Client: This site on the Arm DNA-binding domain-containing protein from Bacteroidales mixes lysines and histidines with tyrosines and small nonpolar side chains, spread over strands and loops. How does a helical minibinder cover the greasy parts while giving the polar groups partners?

The target is: MPTVVVRFETCKKAIGYGTVYYRIYKGHNRRMEFSSHLHLPTSSWDETTKTIRGEHPKACLFRAQMEADLRLLNRIITEDVTGRLTMGDMIAIFKHQRTIIK

The starting binder, 94 residues long, is: MSVEEKRERALRALREKLEYYERQVDKIPVNELEEFEDKIVEEMLGGADEAKEELLPEFSSEEEKAEFDRELDEIFKKLNELARRIEERARREQ

Structure prediction before any mutation:
């Protein structure tokens, strides 16, 4: 069954900042990664727990967005009971159904 | 609109946004500088992401993609310079 994880990668163009990425693993040695477009200071990312630090409103919104995104990705994976969807299909469905929390 | 017109519009918008923030920085109180810096960087990264999503599928060659990336590099070089100015001011005025 496919799995999804969160990765944080520092930005080459903006020193001291990074972006949250989602990575899907499906099948033997197959993986695909795409951007969440959640951009935050590197100091706001906790690599040990894979979470966004802080209690200020912006951190809370980003954390809620990431949690909702992971829930949607996992639902797309589990509803594909026959395993017919490619990772590209899963990403396309996710992008179509994603709701940006404000 | 053509790919080239879309590219020029996107780059102009990013440049103008950065210029606006460059004009505002001296008006920001020192205790708000960190939040101001984060806001600018996040908005510029978001704008670059939007431009990439619109334009990359429409470019016909790797050369067009590389040129666009180089132009983004130049814009973000100026952003990093602004961020460094903000950080220096914050350290100096504490």
């Amino acid at each position: 069954m496919p799995t999804v994880v969160v990765r944080f990668e520092t930005c080459k163009k903006a020193i001291g900042y990074g972006t949250v990425y989602y990575r899907i693993y499906k099948g033997h040695n197959r993986r695909m990664e795409f951007s969440s477009h959640l951009h935050l200071p590197t100091s706001s990312w906790d690599e040990t727990t894979k979470t966004i630090r802080g209690e200020h409103p912006k951190a809370c919104l980003f954390r809620a967005q990431m949690e909702a995104d992971l829930r949607l990705l996992n639902r797309i994976i589990t509803e594909d009971v026959t395993g017919r969807l490619t990772m590209g299909d899963m990403i396309a469905i996710f992008k179509h159904q994603r709701t940006i929390i404000k | 609109m053509s790919v080239e017109e879309k590219r020029e519009r996107a780059l102009r918008a990013l440049r103008e946004k950065l210029e606006y923030y460059e004009r505002q920085v001296d008006k920001i109180p020192v205790n708000e500088l960190e939040e101001f810096e984060d806001k600018i960087v996040e908005e510029m990264l978001g704008g670059a992401d939007e431009a990439k999503e619109e334009l990359l599928p429409e470019f016909s060659s790797e050369e067009e993609k590389a040129e666009f990336d180089r132009e983004l590099d130049e814009i973000f070089k100026k952003l990093n310079e602004l961020a460094r100015r903000i950080e220096e001011r914050a350290r100096r005025e504490q």

Consultant: The structures and binding changes here all come from computation, and none is measured. The binder's second helix lies against the target's Tyr17, His37 and His39, while its third helix meets the target loop carrying Lys13 and Ile15. Each mutant is compared with the baseline, meaning the best design so far.

Client: What does tyrosine in place of Phe76 do, in the binder's third helix?

Consultant: It is predicted to impair binding severely. Phe76 rests against the target's Lys13, and the mutant has no reliable placement on the target. Tyrosine adds only a hydroxyl, so the spot may lack room or a partner for it.

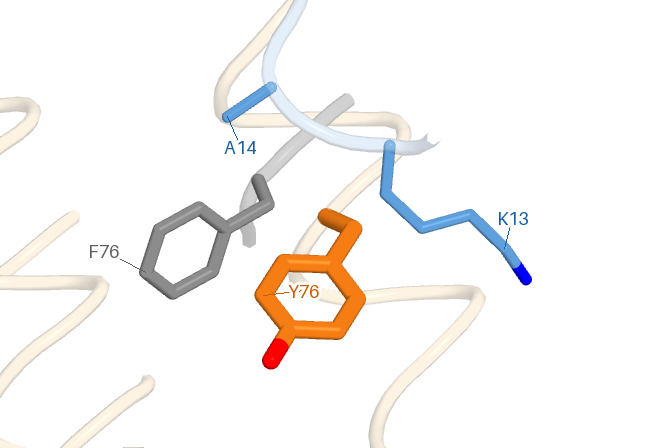
Tyrosine in place of binder Phe76 near target Lys13 and Ala14, with the old side chain gray, the new one orange and target residues blue. Throughout, dashed lines are the polar contacts of just the one model drawn; the text counts only contacts that most of the models share.

Client: And valine in place of Phe76?

Consultant: That is computed to be strongly unfavorable, again with no dependable bound structure. Valine is nonpolar, but probably too short to cover the target's Lys13 as the ring does.

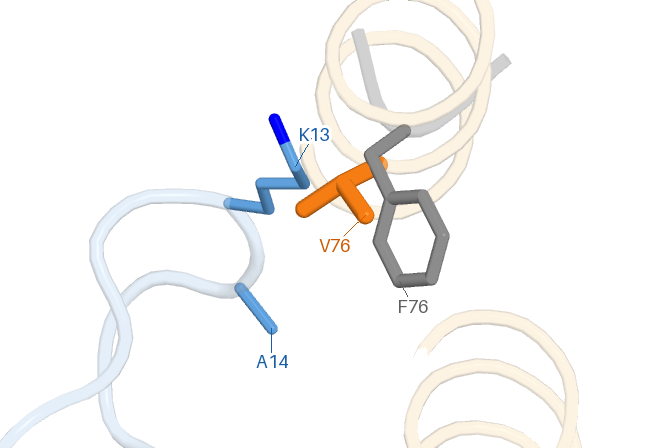
Valine in place of binder Phe76, overlaid on the earlier design's pose, with target Lys13 and Ala14.

Client: What about methionine in place of Asp73, on the same helix?

Consultant: Computed binding goes down sharply. Asp73 forms a salt bridge with the target's Lys13, which neutral methionine cannot do. That loss may contribute, but the mutant's position is too uncertain to tell.

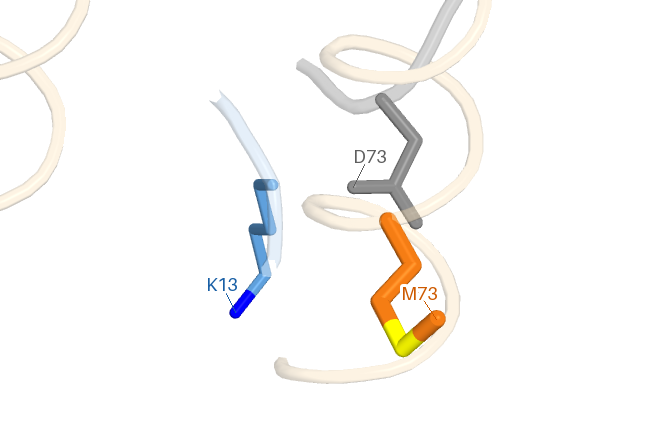
Methionine in place of binder Asp73, beside target Lys13.

Client: Suppose the binder has glycine in place of Leu45 and leucine in place of Ile86.

Consultant: The pair is predicted to be very harmful, and no clear complex emerges. Leu45, on the second helix, touches the target's Cys11, Ala14 and His39, whereas Ile86, on the third, has no steady contact. Glycine removes that packing side chain and tends to loosen helices, making it the likelier cause, though the two mutations are not separated.

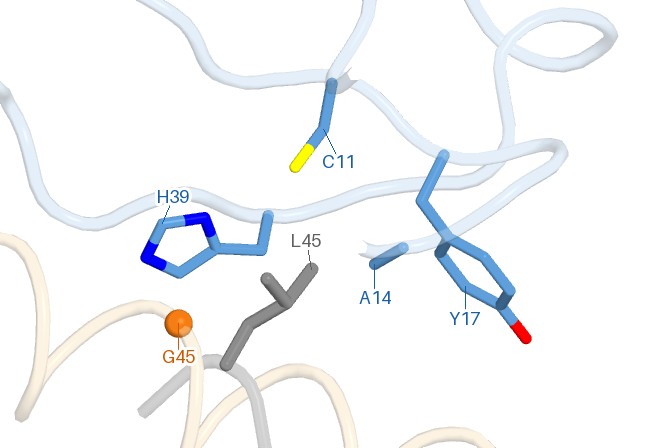
Glycine in place of binder Leu45, with target Cys11, Ala14, Tyr17 and His39.

Client: How does phenylalanine in place of Leu72 fare, in the third helix?

Consultant: It is computed to be highly unfavorable. Leu72 lies against the target's Lys13, and the mutant cannot be placed with confidence. A rigid ring may be too bulky there.

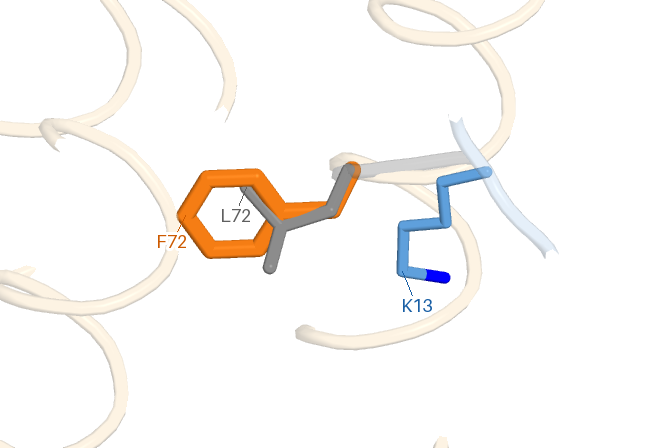
Phenylalanine in place of binder Leu72, overlaid on the earlier design's pose, with target Lys13.

Client: What happens with glycine in place of Asp73?

Consultant: Computed binding goes down, and the bound arrangement is uncertain. Glycine gives up the salt bridge to the target's Lys13 and may make the helix more flexible. The contacts don't explain why methionine costs more.

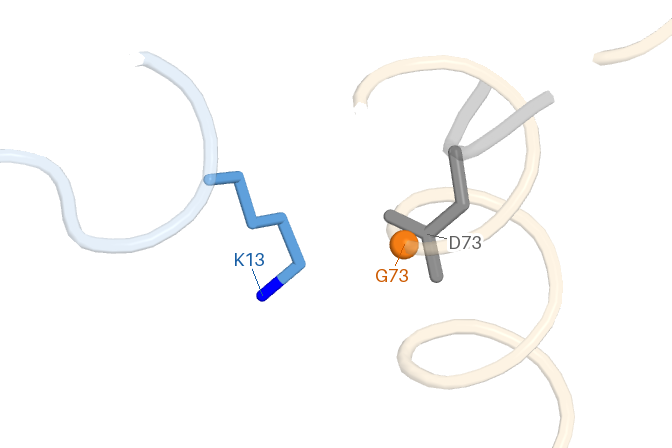
Glycine in place of binder Asp73, near target Lys13.

Client: And aspartate in place of Glu37, in the second helix?

Consultant: It is predicted to impair binding. Glu37 only grazes the target's Tyr17, and the mutant gives no trustworthy structure to compare. The charge is unchanged, so aspartate's weaker preference for helices is one possible reason.

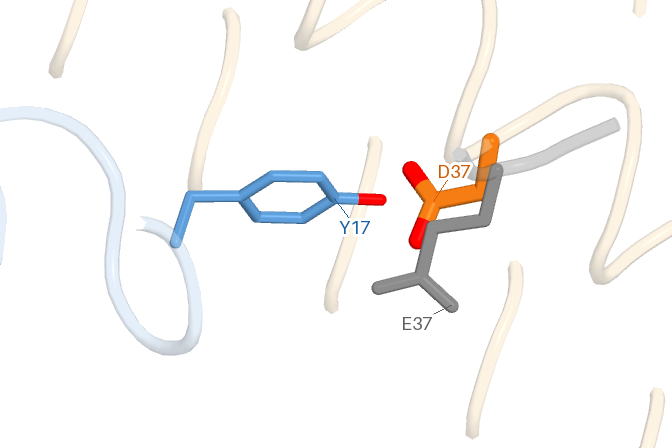
Aspartate in place of binder Glu37, near target Tyr17.

Client: What does methionine in place of Leu45 do?

Consultant: It is predicted to improve binding, and this mutant replaces the starting design as the baseline. Met45 keeps leucine's contacts with the target's Cys11, Ala14 and His39 and also reaches Tyr17 and Gly18. A longer, unbranched chain probably follows this surface more closely.

Elsewhere, binder Glu42 gains packing against target Tyr17 and Leu40, and binder Phe76 against target Ala14. Binder Asp49 loses its hydrogen bond and packing with target His37.

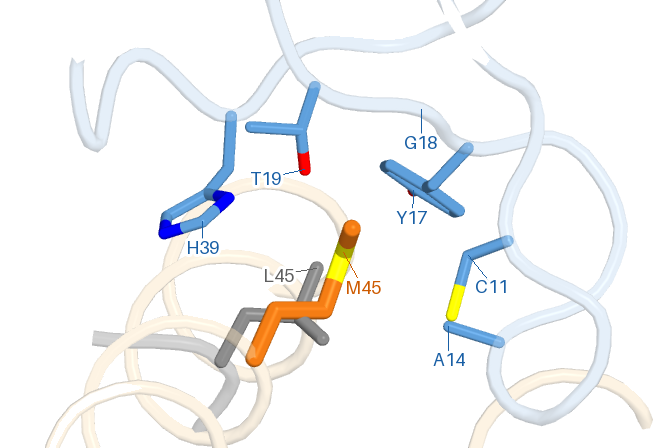
Methionine in place of binder Leu45, with target Cys11, Ala14, Tyr17, Gly18, Thr19 and His39.

Client: How about methionine in place of Phe76?

Consultant: That is predicted to be very harmful. In the baseline, the ring covers the target's Lys13 and Ala14, while the mutant has no convincing placement. Taken with tyrosine and valine, this suggests that the spot prefers a flat, wholly nonpolar ring.

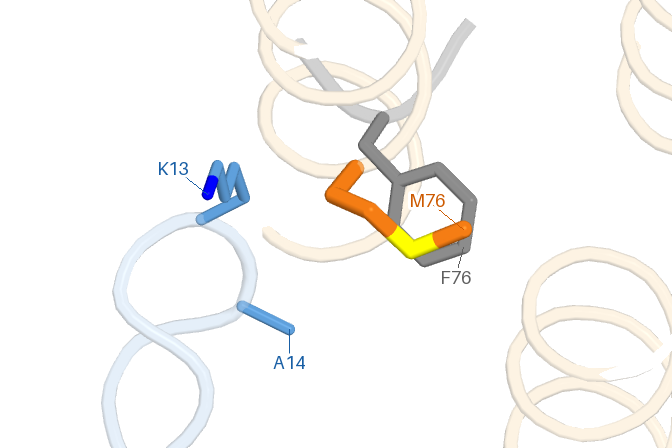
Methionine in place of binder Phe76, beside target Lys13 and Ala14.

Client: What comes of lysine in place of Glu37?

Consultant: Computed binding goes up, and Lys37 joins Met45 in the baseline. Like glutamate, it only brushes the target's Tyr17, so direct contact doesn't explain the gain. Binder Asp49 recovers its hydrogen bond and packing with target His37, and binder Asn80 picks up a hydrogen bond to the backbone of target Ile15. Binder Glu42 loses its packing with target Tyr17 and its salt bridge to target Lys58. The charge reversal may subtly change how the helices sit.

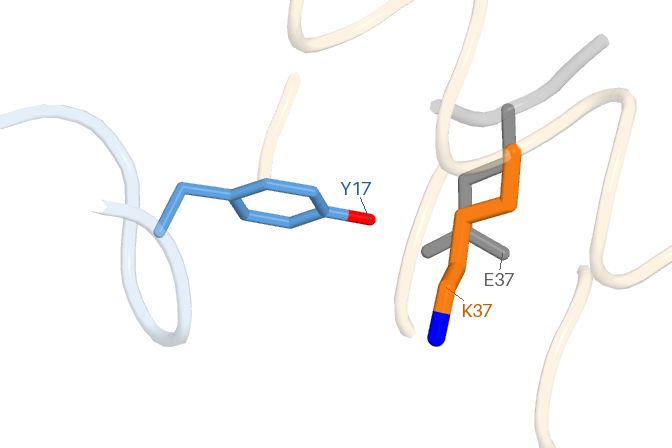
Lysine in place of binder Glu37, near target Tyr17.

Client: And phenylalanine in place of Lys39, in the binder's second helix?

Consultant: It is predicted to be harmless, with no gain, so the baseline stays. Neither side chain makes lasting contact with the target, which probably explains the tolerance.

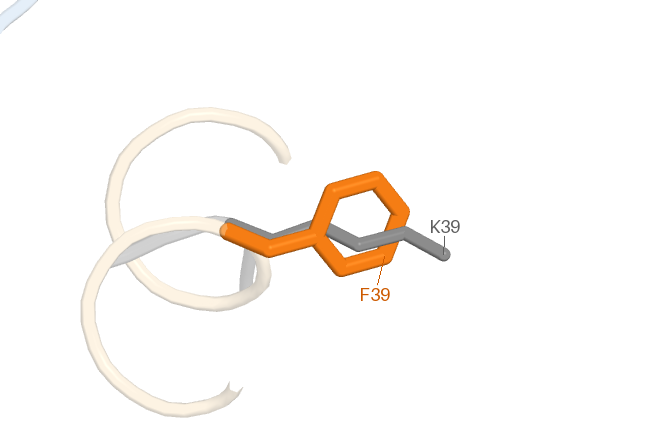
Phenylalanine in place of binder Lys39, with no target residue close enough to draw.

Client: What about glutamate in place of Asp69, in the third helix?

Consultant: Computed binding is about the same, and Asp69 stays. Glutamate keeps the salt bridge to the target's Lys13 but loses a backbone hydrogen bond with that residue. Either acid appears to serve.

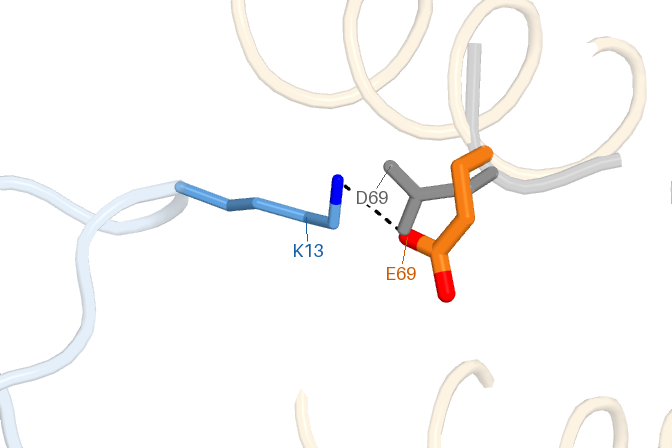
Glutamate in place of binder Asp69, beside target Lys13.

Client: How does arginine in place of Leu72 come out?

Consultant: It is computed to be strongly unfavorable, with no reliable bound arrangement. Leucine offers the target's Lys13 a nonpolar surface. Arginine would bring extra length and a positive charge next to that lysine, so crowding and repulsion are both plausible.

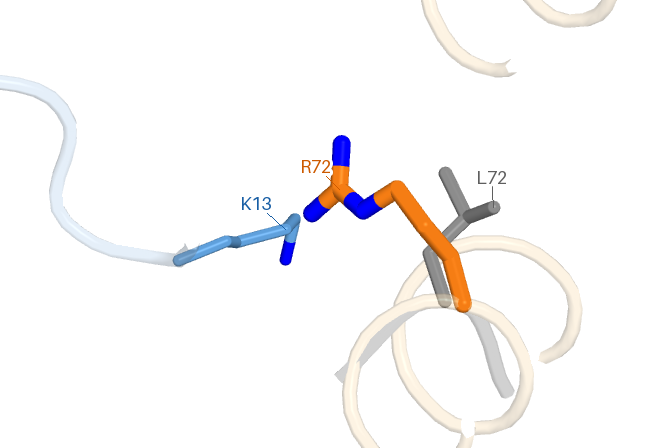
Arginine in place of binder Leu72, overlaid on the earlier design's pose, with target Lys13.

Client: And valine in place of Leu72?

Consultant: That is predicted to be harmless, though it isn't carried forward. Valine still touches the target's Lys13, while binder Asp69 loses its salt bridge to that lysine. Given phenylalanine and arginine, the position seems to want a modestly sized aliphatic side chain.

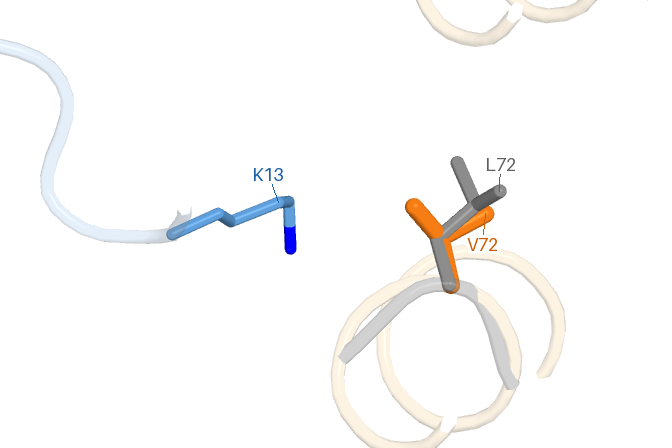
Valine in place of binder Leu72, beside target Lys13.

Client: What does leucine in place of Asp73 do?

Consultant: Computed binding hardly changes, and the baseline keeps Asp73. Leucine trades the salt bridge for packing against the target's Lys13, and binder Asp69 loses its backbone hydrogen bond to that residue. Lysine has a hydrocarbon stem beneath its charged tip, so nonpolar contact may compensate.

The charge at position 73 is therefore dispensable in this baseline. Methionine and glycine belong to mutants of the starting design, so either side-chain shape or the different background could account for the contrast.

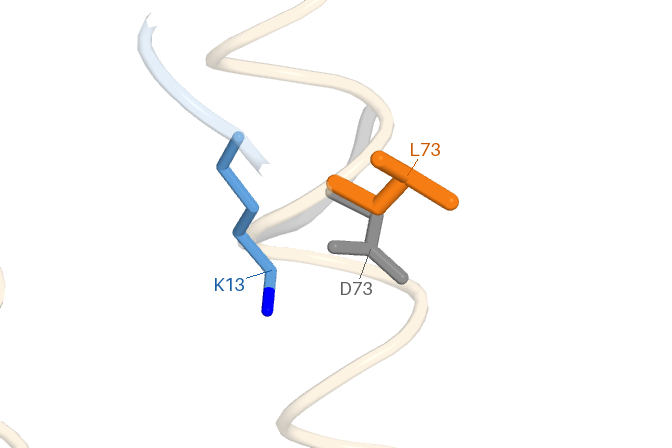
Leucine in place of binder Asp73, beside target Lys13.

Client: What about tryptophan in place of Lys37?

Consultant: It is predicted to impair binding greatly. Tryptophan packs against the target's Tyr17, which lysine only skims, but binder Asp38 loses its own packing there. Binder Glu42 also loses packing with target His39 and Leu40, although it regains the salt bridge to target Lys58. The large ring seems to make its contact at its neighbors' expense.

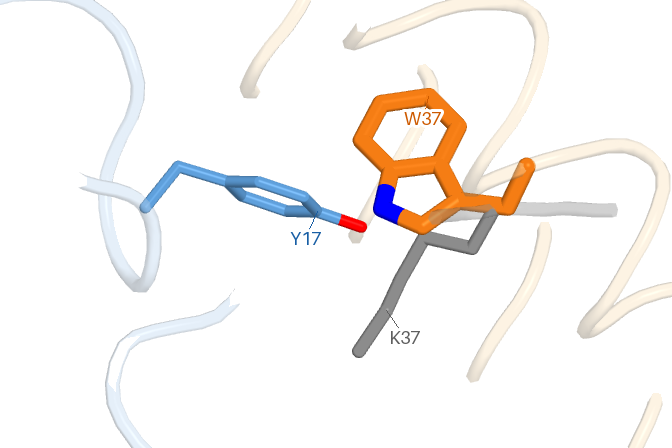
Tryptophan in place of binder Lys37, near target Tyr17.

Client: And phenylalanine in place of Glu35, in the binder's second helix?

Consultant: It is computed to be neutral, so Glu35 remains. Both side chains lean on the target's Pro57, and the ring brings no evident advantage. Farther off, binder Asp69 loses its backbone hydrogen bond to target Lys13.

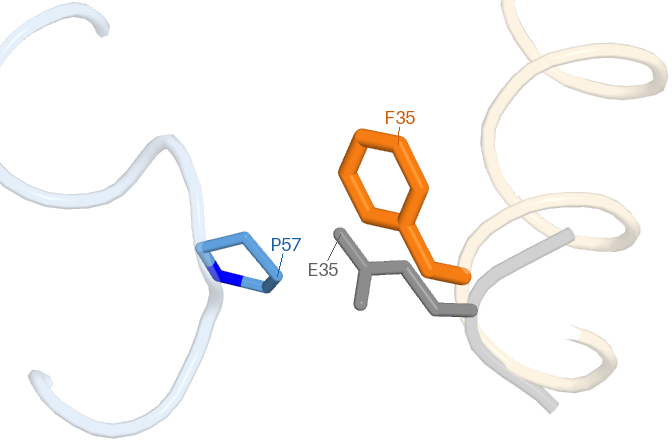
Phenylalanine in place of binder Glu35, beside target Pro57.

Client: How does tryptophan in place of Asn80 fare, in the third helix?

Consultant: Computed binding goes down steeply. Asn80 hydrogen-bonds to the backbone of the target's Lys13 and Ile15 and sits against Ile15. Tryptophan loses those bonds and scarcely meets Ile15, and new packing between binder Asp49 and target His39 doesn't make up for it. A small amide probably suits the loop's exposed backbone much better.

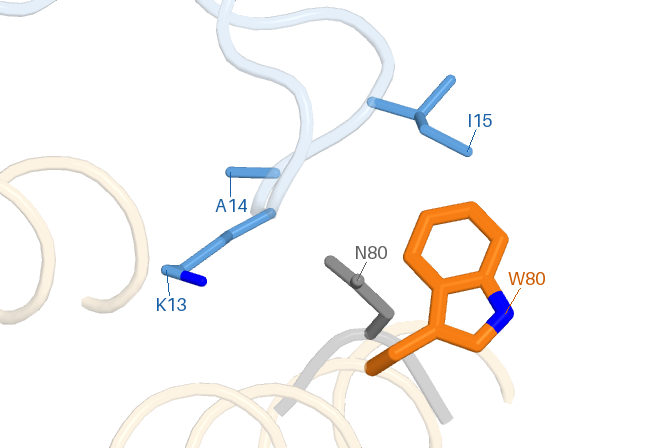
Tryptophan in place of binder Asn80, with target Lys13, Ala14 and Ile15.

Client: Suppose the second helix has lysine in place of Asn31 and glutamate in place of Asp49.

Consultant: The pair is predicted to be helpful, and both enter the baseline. Binder position 31 has no steady target contact before or after. Glu49 keeps aspartate's hydrogen bonds to the target's His37 and His39, adds one to Ser35, and lies against His39 as well as His37. Its extra methylene may provide useful reach, but neither mutation appears alone, so the credit can't be assigned.

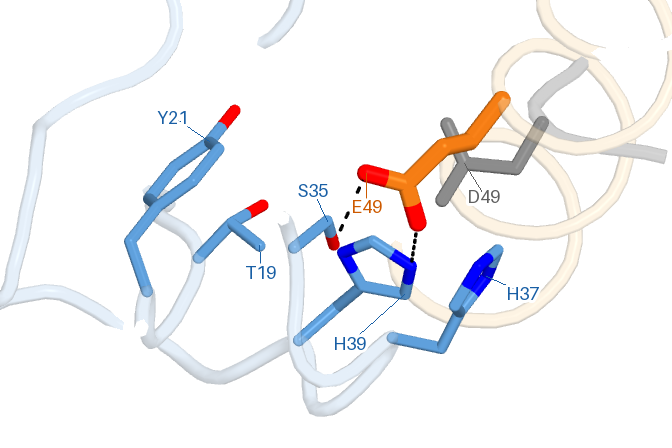
Glutamate in place of binder Asp49, with target Thr19, Tyr21, Ser35, His37 and His39.

Client: Which design comes out best overall?

Consultant: The one carrying Lys31, Lys37, Met45 and Glu49. It is predicted to bind far better than the starting design, and its interface is modelled with confidence.

Its sequence is: MSVEEKRERALRALREKLEYYERQVDKIPVKELEEFKDKIVEEMMGGAEEAKEELLPEFSSEEEKAEFDRELDEIFKKLNELARRIEERARREQ

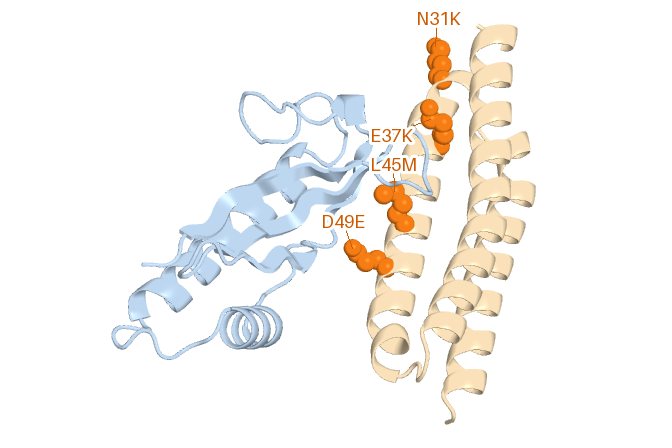
The whole final complex, with the target pale blue, the binder pale orange and the side chains that differ from the start as orange spheres.

Client: So what does this target want from a binder?

Consultant: Around the target's Lys13 loop, the predictions favor a close fit from the binder's third helix: phenylalanine at 76, leucine or valine at 72, and asparagine at 80 to bond with the backbone. Acids at binder positions 69 and 73 pair with the lysine's charge, although leucine can serve at 73.

On the second helix, they favor methionine at 45 for the patch around the target's Cys11, Ala14 and Tyr17. They also favor lysine at 37 and, together with Lys31, glutamate at 49, which reaches the target's Ser35, His37 and His39. Binder Asp38, Val41, Glu42 and Glu53 add modelled contacts, but no mutant tests them directly. Binder positions 35 and 39 accept phenylalanine without benefit.

The predictions argue against tyrosine, valine or methionine at 76, bulk or positive charge at 72, and aspartate at 37. They also disfavor glycine or methionine at 73, at least in the starting design, and probably glycine at 45. Tryptophan is one to avoid at both 37 and 80, where the large ring comes with the loss of contacts already in place.